The target is adenosylmethionine decarboxylase from the TACK group.

Target sequence: MNSEIRPKEVQIIAELYDVTEKEILDSPELMRKFLLEVAGAASEGAFHVHVHEFEPYGLSGFLMTGDGYVAIHTWPEHCYATVNIVSFSNPEWPWTVYKVVAGLLKPRQQNAVEIKSGLDFS

Starting nanobody, numbered sequentially along the chain: QVQLQESGGGLVQPGGSLRLSCAASGRIDNVLTSSWFRQAPGKEREFVAVALGLKGATFYADSVQGRFTVSRDDAKNTVYLQMNSLKPEDTAVYYCAISAIIEENSSKQYWGQGTQVTVSA

Co-folded model of the target and the binder:
Amino acid sequence: MNSEIRPKEVQIIAELYDVTEKEILDSPELMRKFLLEVAGAASEGAFHVHVHEFEPYGLSGFLMTGDGYVAIHTWPEHCYATVNIVSFSNPEWPWTVYKVVAGLLKPRQQNAVEIKSGLDFS
Amino acid sequence: QVQLQESGGGLVQPGGSLRLSCAASGRIDNVLTSSWFRQAPGKEREFVAVALGLKGATFYADSVQGRFTVSRDDAKNTVYLQMNSLKPEDTAVYYCAISAIIEENSSKQYWGQGTQVTVSA
């Protein structure tokens, strides 16, 4: 079994194009509920959610937990969002969260990249 | 001290159906998600399905998409999993989980004890 090498951090960086659930992209209240439900789907314990509003459109949403964090930035006028998902503990966690994020926003096209860090300490 | 208890598991032939239920022993307020996981012998626990409050959204693992349906009844703190077109690879112990806000900035996951589902010819 070759399962002893685990990264210290796994990150997903993604773009979501043609987001069909458009209301979430420009409602601070829906974005907050979105991030809370992401936290509930992926982890337990203490969390912090913050949503920043831009003029005339767009939000930045942040979720911090003990196991990792999520940042999302929206361009509602383009039905577009970027998302960063980072785990400090479970390397499967970012993909689990990503499935939830993408499933809630329902983009018609998406691109995602995984980055694993801290492999040389094993 | 709320406990979750699954029911509805059992032995079924391939192609068959089962409906799992999960009930809480007490009230859980501020539910965020209601989920199902499963664990086959010798494997890690894996995600099966989740029901969210936001827009009534549901997600499924690729392996069960189109065959399983998750639902929740927050008034009863009950979670359901309808499993259709069952395959031998669906054999596992199935666990329900409910995530809820317990303080202004904290959540808790409640877990059931599991119910066995066995699909064999």

All structures and binding effects described here were computed, and none was measured.

## Mutant 1: L54T

L54T ranked far worse than the starting design. In CDR2, L54 had rested against the target's helical K33 and F34, with its backbone hydrogen-bonded to target E37. The mutant could not be placed reliably on the target. Threonine is shorter and more polar, and probably could not cover the same greasy surface.

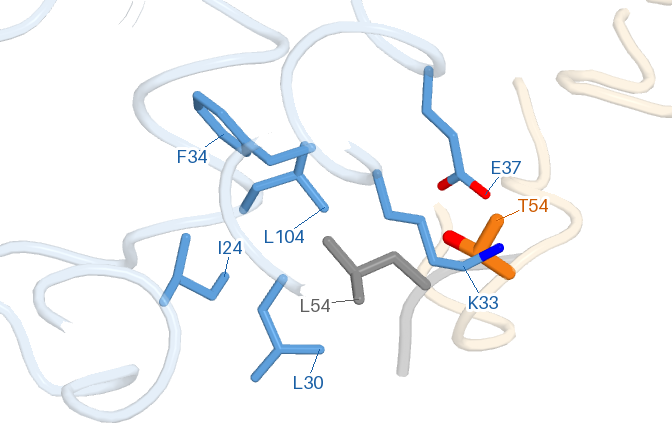
L54T laid onto the earlier pose near target K33, F34 and E37, with the old side chain gray, the new one orange and target residues blue. In every panel, a dashed line is a polar contact in that particular model; the discussion ignores those that don't recur across predictions.

## Mutant 2: S107M

S107M left the ranking about level and was not kept. In CDR3, S107 had touched target F47 and formed a backbone-to-backbone hydrogen bond with target G45. Methionine preserved both and also reached target A39, G40 and E44. The extra contact brought no evident gain, suggesting that the backbone mattered more here than the side chain.

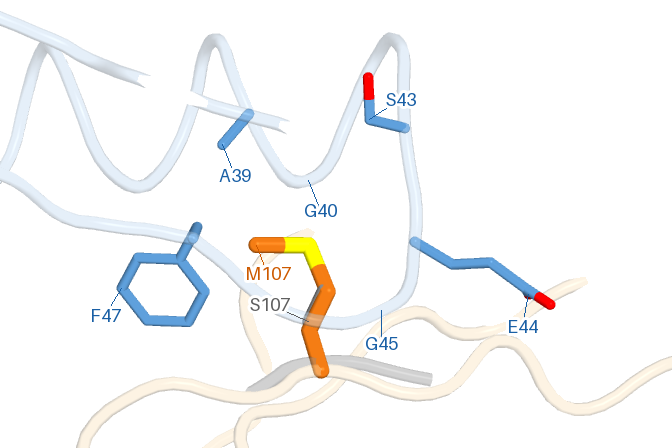
S107M beside target A39, G40, E44, G45 and F47.

## Mutant 3: L52I

L52I was predicted to impair binding severely. The CDR2 leucine had leaned on L104 in a target helix, whereas the isoleucine mutant had no dependable docking position. The two residues match in size and hydrophobicity, so shape was the likely cause: isoleucine branches closer to the backbone.

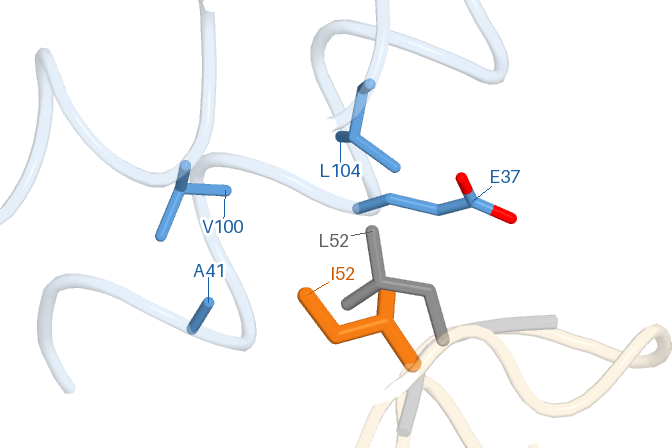
L52I with target E37, A41, V100 and L104.

## Mutant 4: L52V

L52V ranked lower, though by a smaller margin than L52I. Again, a design that set binder L52 against target L104 gave way to an uncertain complex. Valine shares isoleucine's early branch, which supported the idea that this site needed leucine's shape and reach.

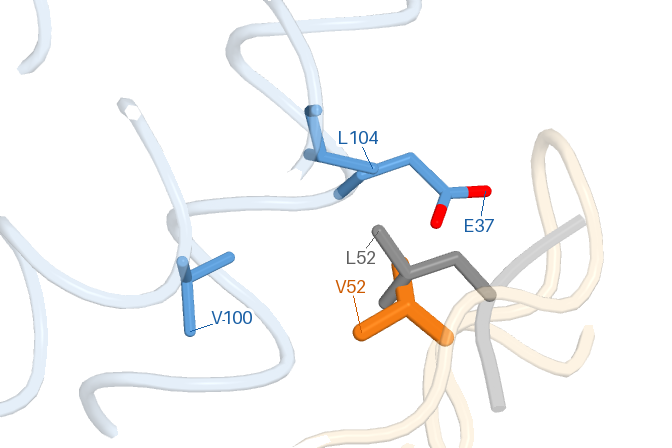
L52V with target E37, V100 and L104.

## Mutant 5: Q109K

With Q109K, predicted binding was stronger, and this mutant became the working design. The CDR3 glutamine had lain against E44 in a target loop and made a backbone hydrogen bond to it. Lysine retained the contact without the bond. No salt bridge appeared despite the opposite charges, so its long hydrocarbon stem may simply have fitted the loop better.

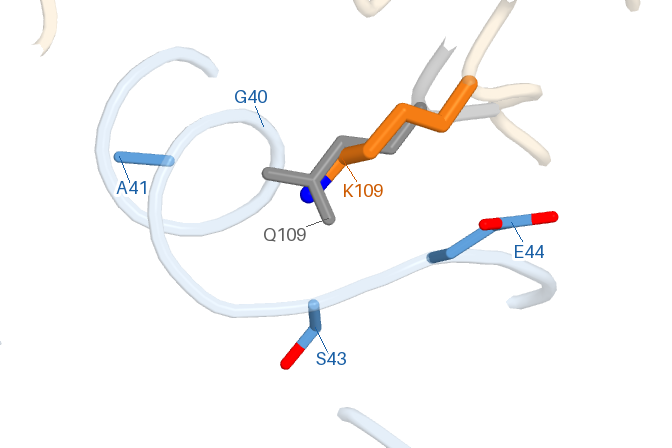
Q109K near target G40, A41, S43 and E44.

## Mutant 6: L54Y

L54Y ranked about the same as the working design and was set aside. Binder L54 had been touching target K33, F34 and L104. Tyrosine held on to L104 and the backbone bond to target E37, and traded the other contacts for a hydrogen bond to target E21.

The nanobody also moved: its framework E44 and F47 reached target R6 and T96, while its K55 lost a salt bridge to target E23. These gains and losses may have cancelled, with the ring supplying enough nonpolar bulk to replace leucine.

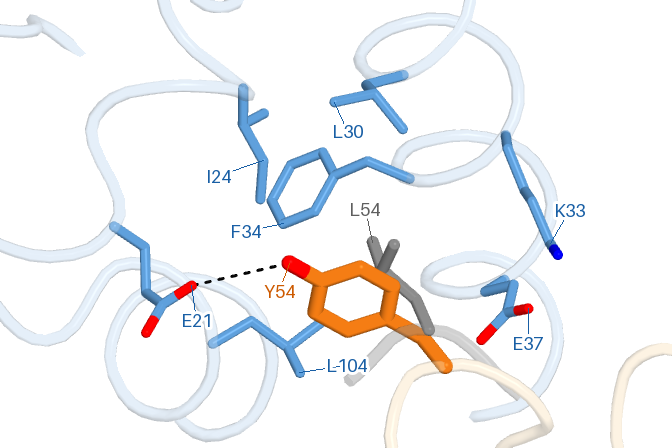
L54Y among target E21, K33, F34, E37 and L104.

## Mutant 7: L32P

Predicted binding was much weaker with L32P. In CDR1, L32 had covered L36 and G40 on a target helix, and with proline no trustworthy complex emerged. Proline has little reach and restricts the backbone, so it may have both removed the contact and distorted the loop.

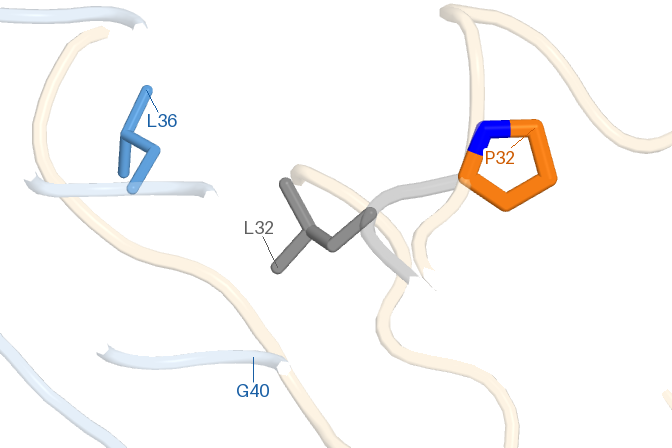
L32P opposite target L36 and G40.

## Mutant 8: L54Q

L54Q ranked far lower. Glutamine only grazed target L30, K33 and E37, where leucine had fitted against K33, F34 and L104 and bonded to E37 through its backbone. Binder E104 and N105 gained polar links to target R32, but binder L32, T33 and K55 each lost contact with part of the target. A polar amide seemed a poor match for this largely hydrophobic patch.

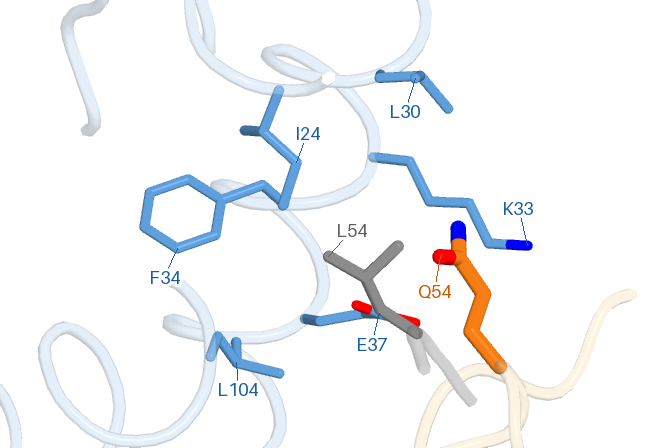
L54Q with target L30, K33, F34, E37 and L104.

## Mutant 9: F59K

F59K was predicted to impair binding greatly. The CDR2 phenylalanine had lain along a target helix at K99, V100 and G103, but the lysine mutant's placement was unreliable. Glycine leaves room for a flat ring to approach a helix closely. A flexible, charged chain probably could not use that room, and target K99 may have repelled it.

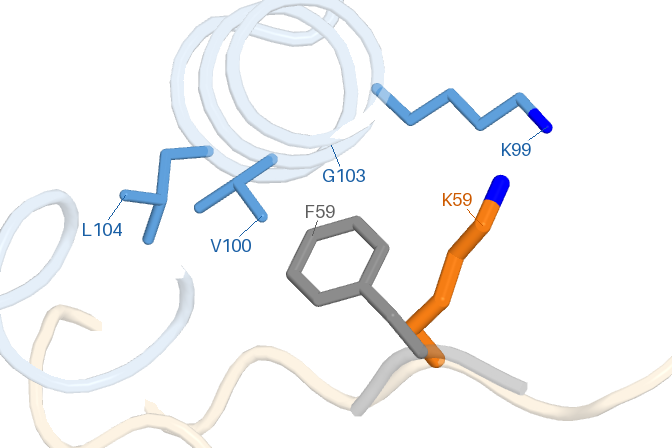
F59K facing target K99, V100, G103 and L104.

## Mutant 10: I101R

I101R ranked better and joined K109 in the working design. At this CDR3 position, arginine touched target L36 just as isoleucine had. Elsewhere, binder L32 and T33 picked up target E37, and framework F47 met target T96. L32 lost target G40, while T33 lost target A41 and its hydrogen bond to the G40 backbone. Arginine's own contacts did not explain the gain, which may have come from this resettling.

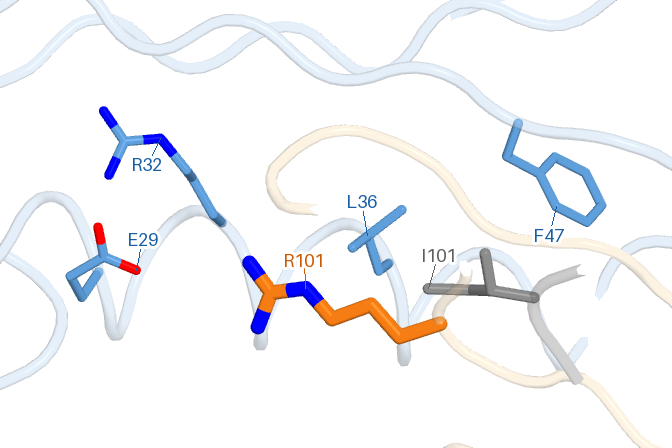
I101R near target E29, R32, L36 and F47.

## Mutant 11: F59Y

F59Y ranked much worse. In the working design, binder F59 touched target V100, G103 and L104, whereas tyrosine reached only K99 and G103. The nanobody sat differently, with its L32 leaving target L36 and E37 for G40, and its F47 leaving target T96. The added hydroxyl apparently kept the ring from settling against the helix's hydrophobic side chains.

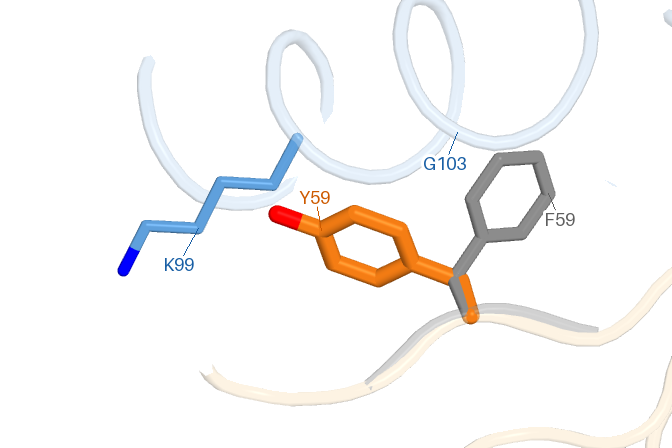
F59Y near target K99 and G103, with the old binder laid onto the new pose.

## Mutant 12: L54R

L54R made predicted binding far weaker. Binder L54 had contacted target F34 and L104 and bonded to E37 through its backbone, but arginine found no lasting partner. The salt bridge from neighbouring K55 to target E21 also disappeared, as did the contact between binder F47 and target T96. Even with glutamates nearby, positive charge seemed no substitute for nonpolar bulk.

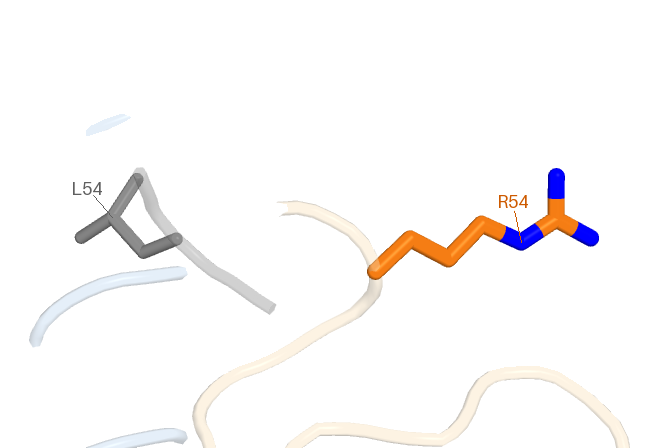
L54R with the old binder laid onto the new pose and no target residue close enough to draw.

## Mutant 13: F59W

F59W ranked well below the working design, a large drop. Tryptophan touched only target K99, giving up phenylalanine's hold on V100, G103 and L104. The nanobody was displaced, with its L32 and T33 sliding from target E37 toward G40. Together with the tyrosine result, this suggested that the site had little room for anything beyond a plain phenyl ring.

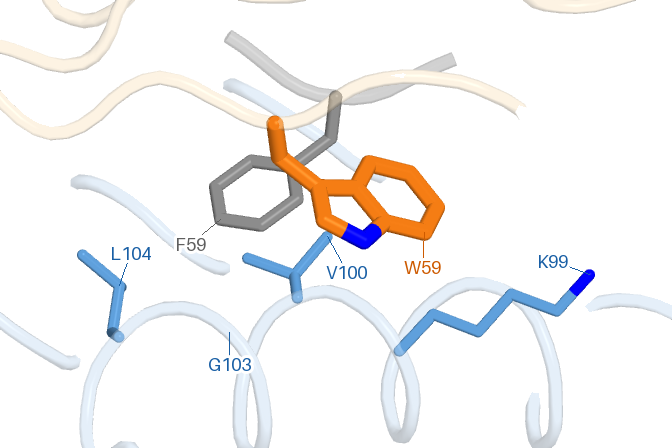
F59W beside target K99, V100, G103 and L104.

## Mutant 14: K109L

K109L was predicted to improve binding and was carried forward with R101. Binder K109 had touched target E44, and leucine added target S43, although binder T33 lost target G40 and binder L54 lost target L104. Since an uncharged residue outranked lysine, a close hydrocarbon fit against this loop probably counted for more than charge.

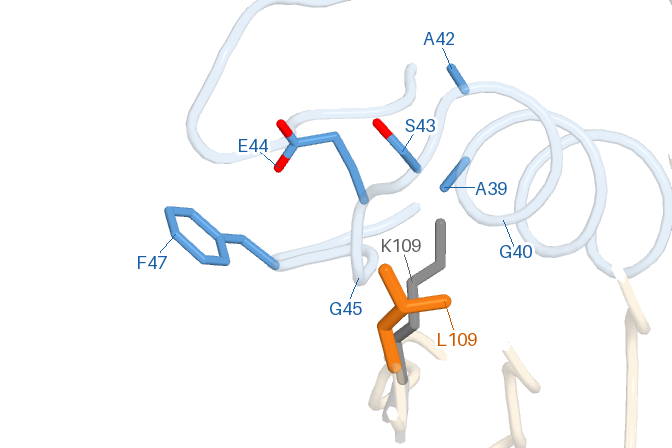
K109L at the target segment containing G40, S43, E44 and G45.

## Mutant 15: S99A

The ranking fell far lower with S99A. This CDR3 serine had only brushed target G40, yet the alanine mutant could not be docked with any certainty. So light a contact did not explain the loss. The hydroxyl may have helped hold the nanobody's own loop in shape.

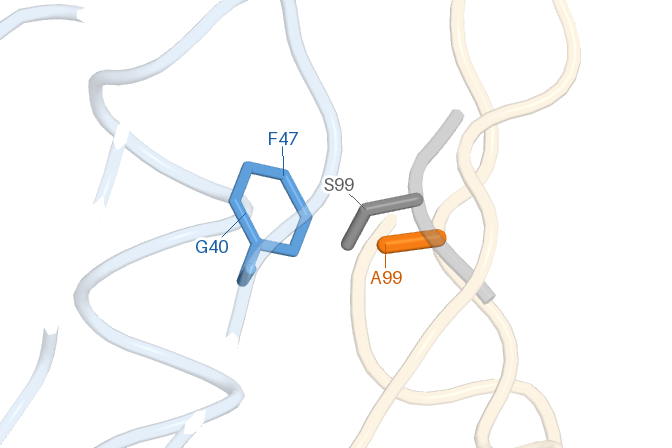
S99A near target G40 and F47.

## Mutant 16: K108Y

K108Y ranked worse. Neither lysine nor tyrosine at this CDR3 position engaged the target consistently, and the only change at the interface was that binder T33 regained target G40. The contacts left the decline unexplained, though an indirect effect on the loop was possible.

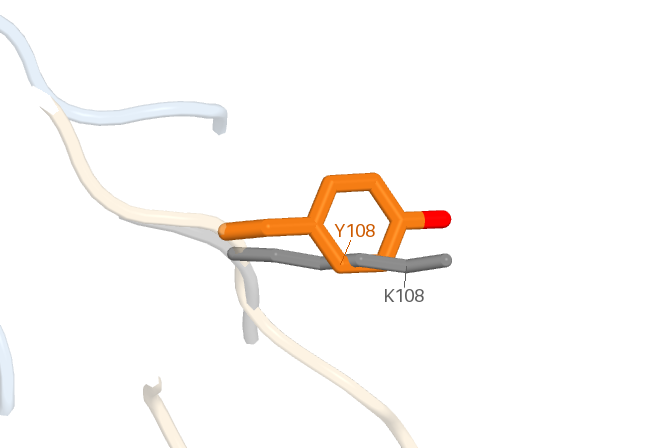
K108Y, with no target residue close enough to draw.

## Mutant 17: N105D

Predicted binding was essentially unchanged by N105D, and the swap was not adopted. In CDR3, N105 had hydrogen-bonded to target R32, touched the target strand at H48 and V49, and paired backbones with V49. Aspartate kept the pairing and the H48 contact and formed a salt bridge with R32. Its side-chain contact with V49 lapsed, however, and binder E104 came close to the like-charged target E29, perhaps offsetting the new bridge.

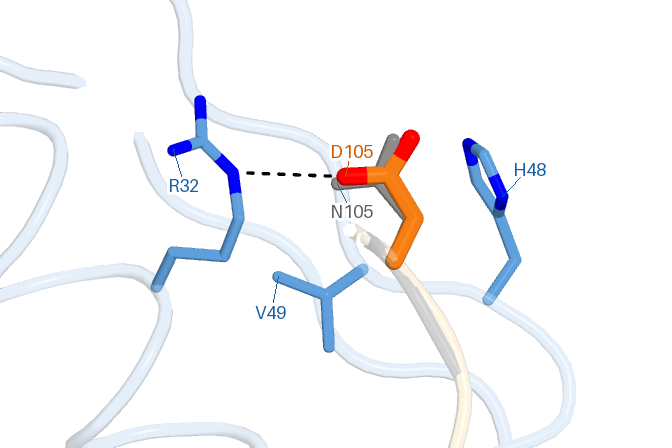
N105D with target R32, H48 and V49.

## The final design

The best design was mutant 14, which differed from the start by I101R+Q109L. It ranked far better than the starting nanobody, and its interface was predicted with confidence.

Final sequence: QVQLQESGGGLVQPGGSLRLSCAASGRIDNVLTSSWFRQAPGKEREFVAVALGLKGATFYADSVQGRFTVSRDDAKNTVYLQMNSLKPEDTAVYYCAISARIEENSSKLYWGQGTQVTVSA

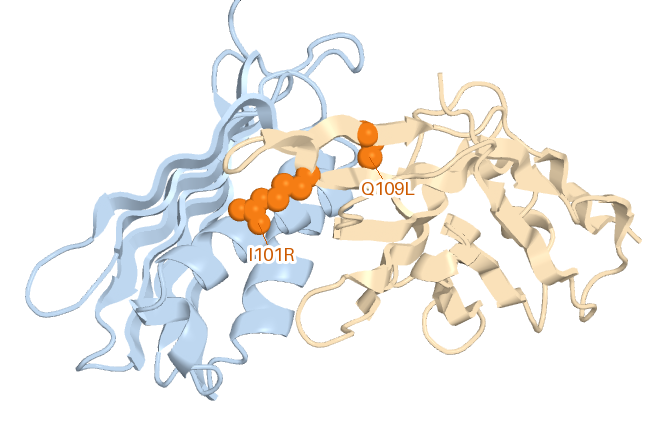
The whole final complex, with the target pale blue, the binder pale orange and the side chains that differ from the start as orange spheres.

## What the target wants

The predictions favored closely fitted hydrophobic side chains against the target's helices. In CDR2, that meant leucine at 52 against target E37 and L104, and phenylalanine at 59 along target K99, V100, G103 and L104. Position 54 needed a large, mostly nonpolar residue, with leucine near target F34 or tyrosine ranking alike. In CDR1, L32 covered target L36.

In CDR3, the predictions favored arginine over isoleucine at 101, despite the nearby positive charge of target R32, and leucine at 109 against target S43 and E44. Positions 105 and 107 formed backbone bonds with the target strand at V49 and A46, and tolerated aspartate and methionine respectively. Target E37 hydrogen-bonded to the backbone of binder G53 and L54. Salt bridges joined binder E44, K55, D62 and E104 to target R6, E21, K99 and R32 respectively, though their value was not tested directly.

The swaps to avoid, by these predictions, were early-branching side chains at 52, small, strongly polar or charged ones at 54, charged or larger ones at 59, and proline at 32. Binder S99 and K108 were also better left alone, even though they made little or no contact with the target.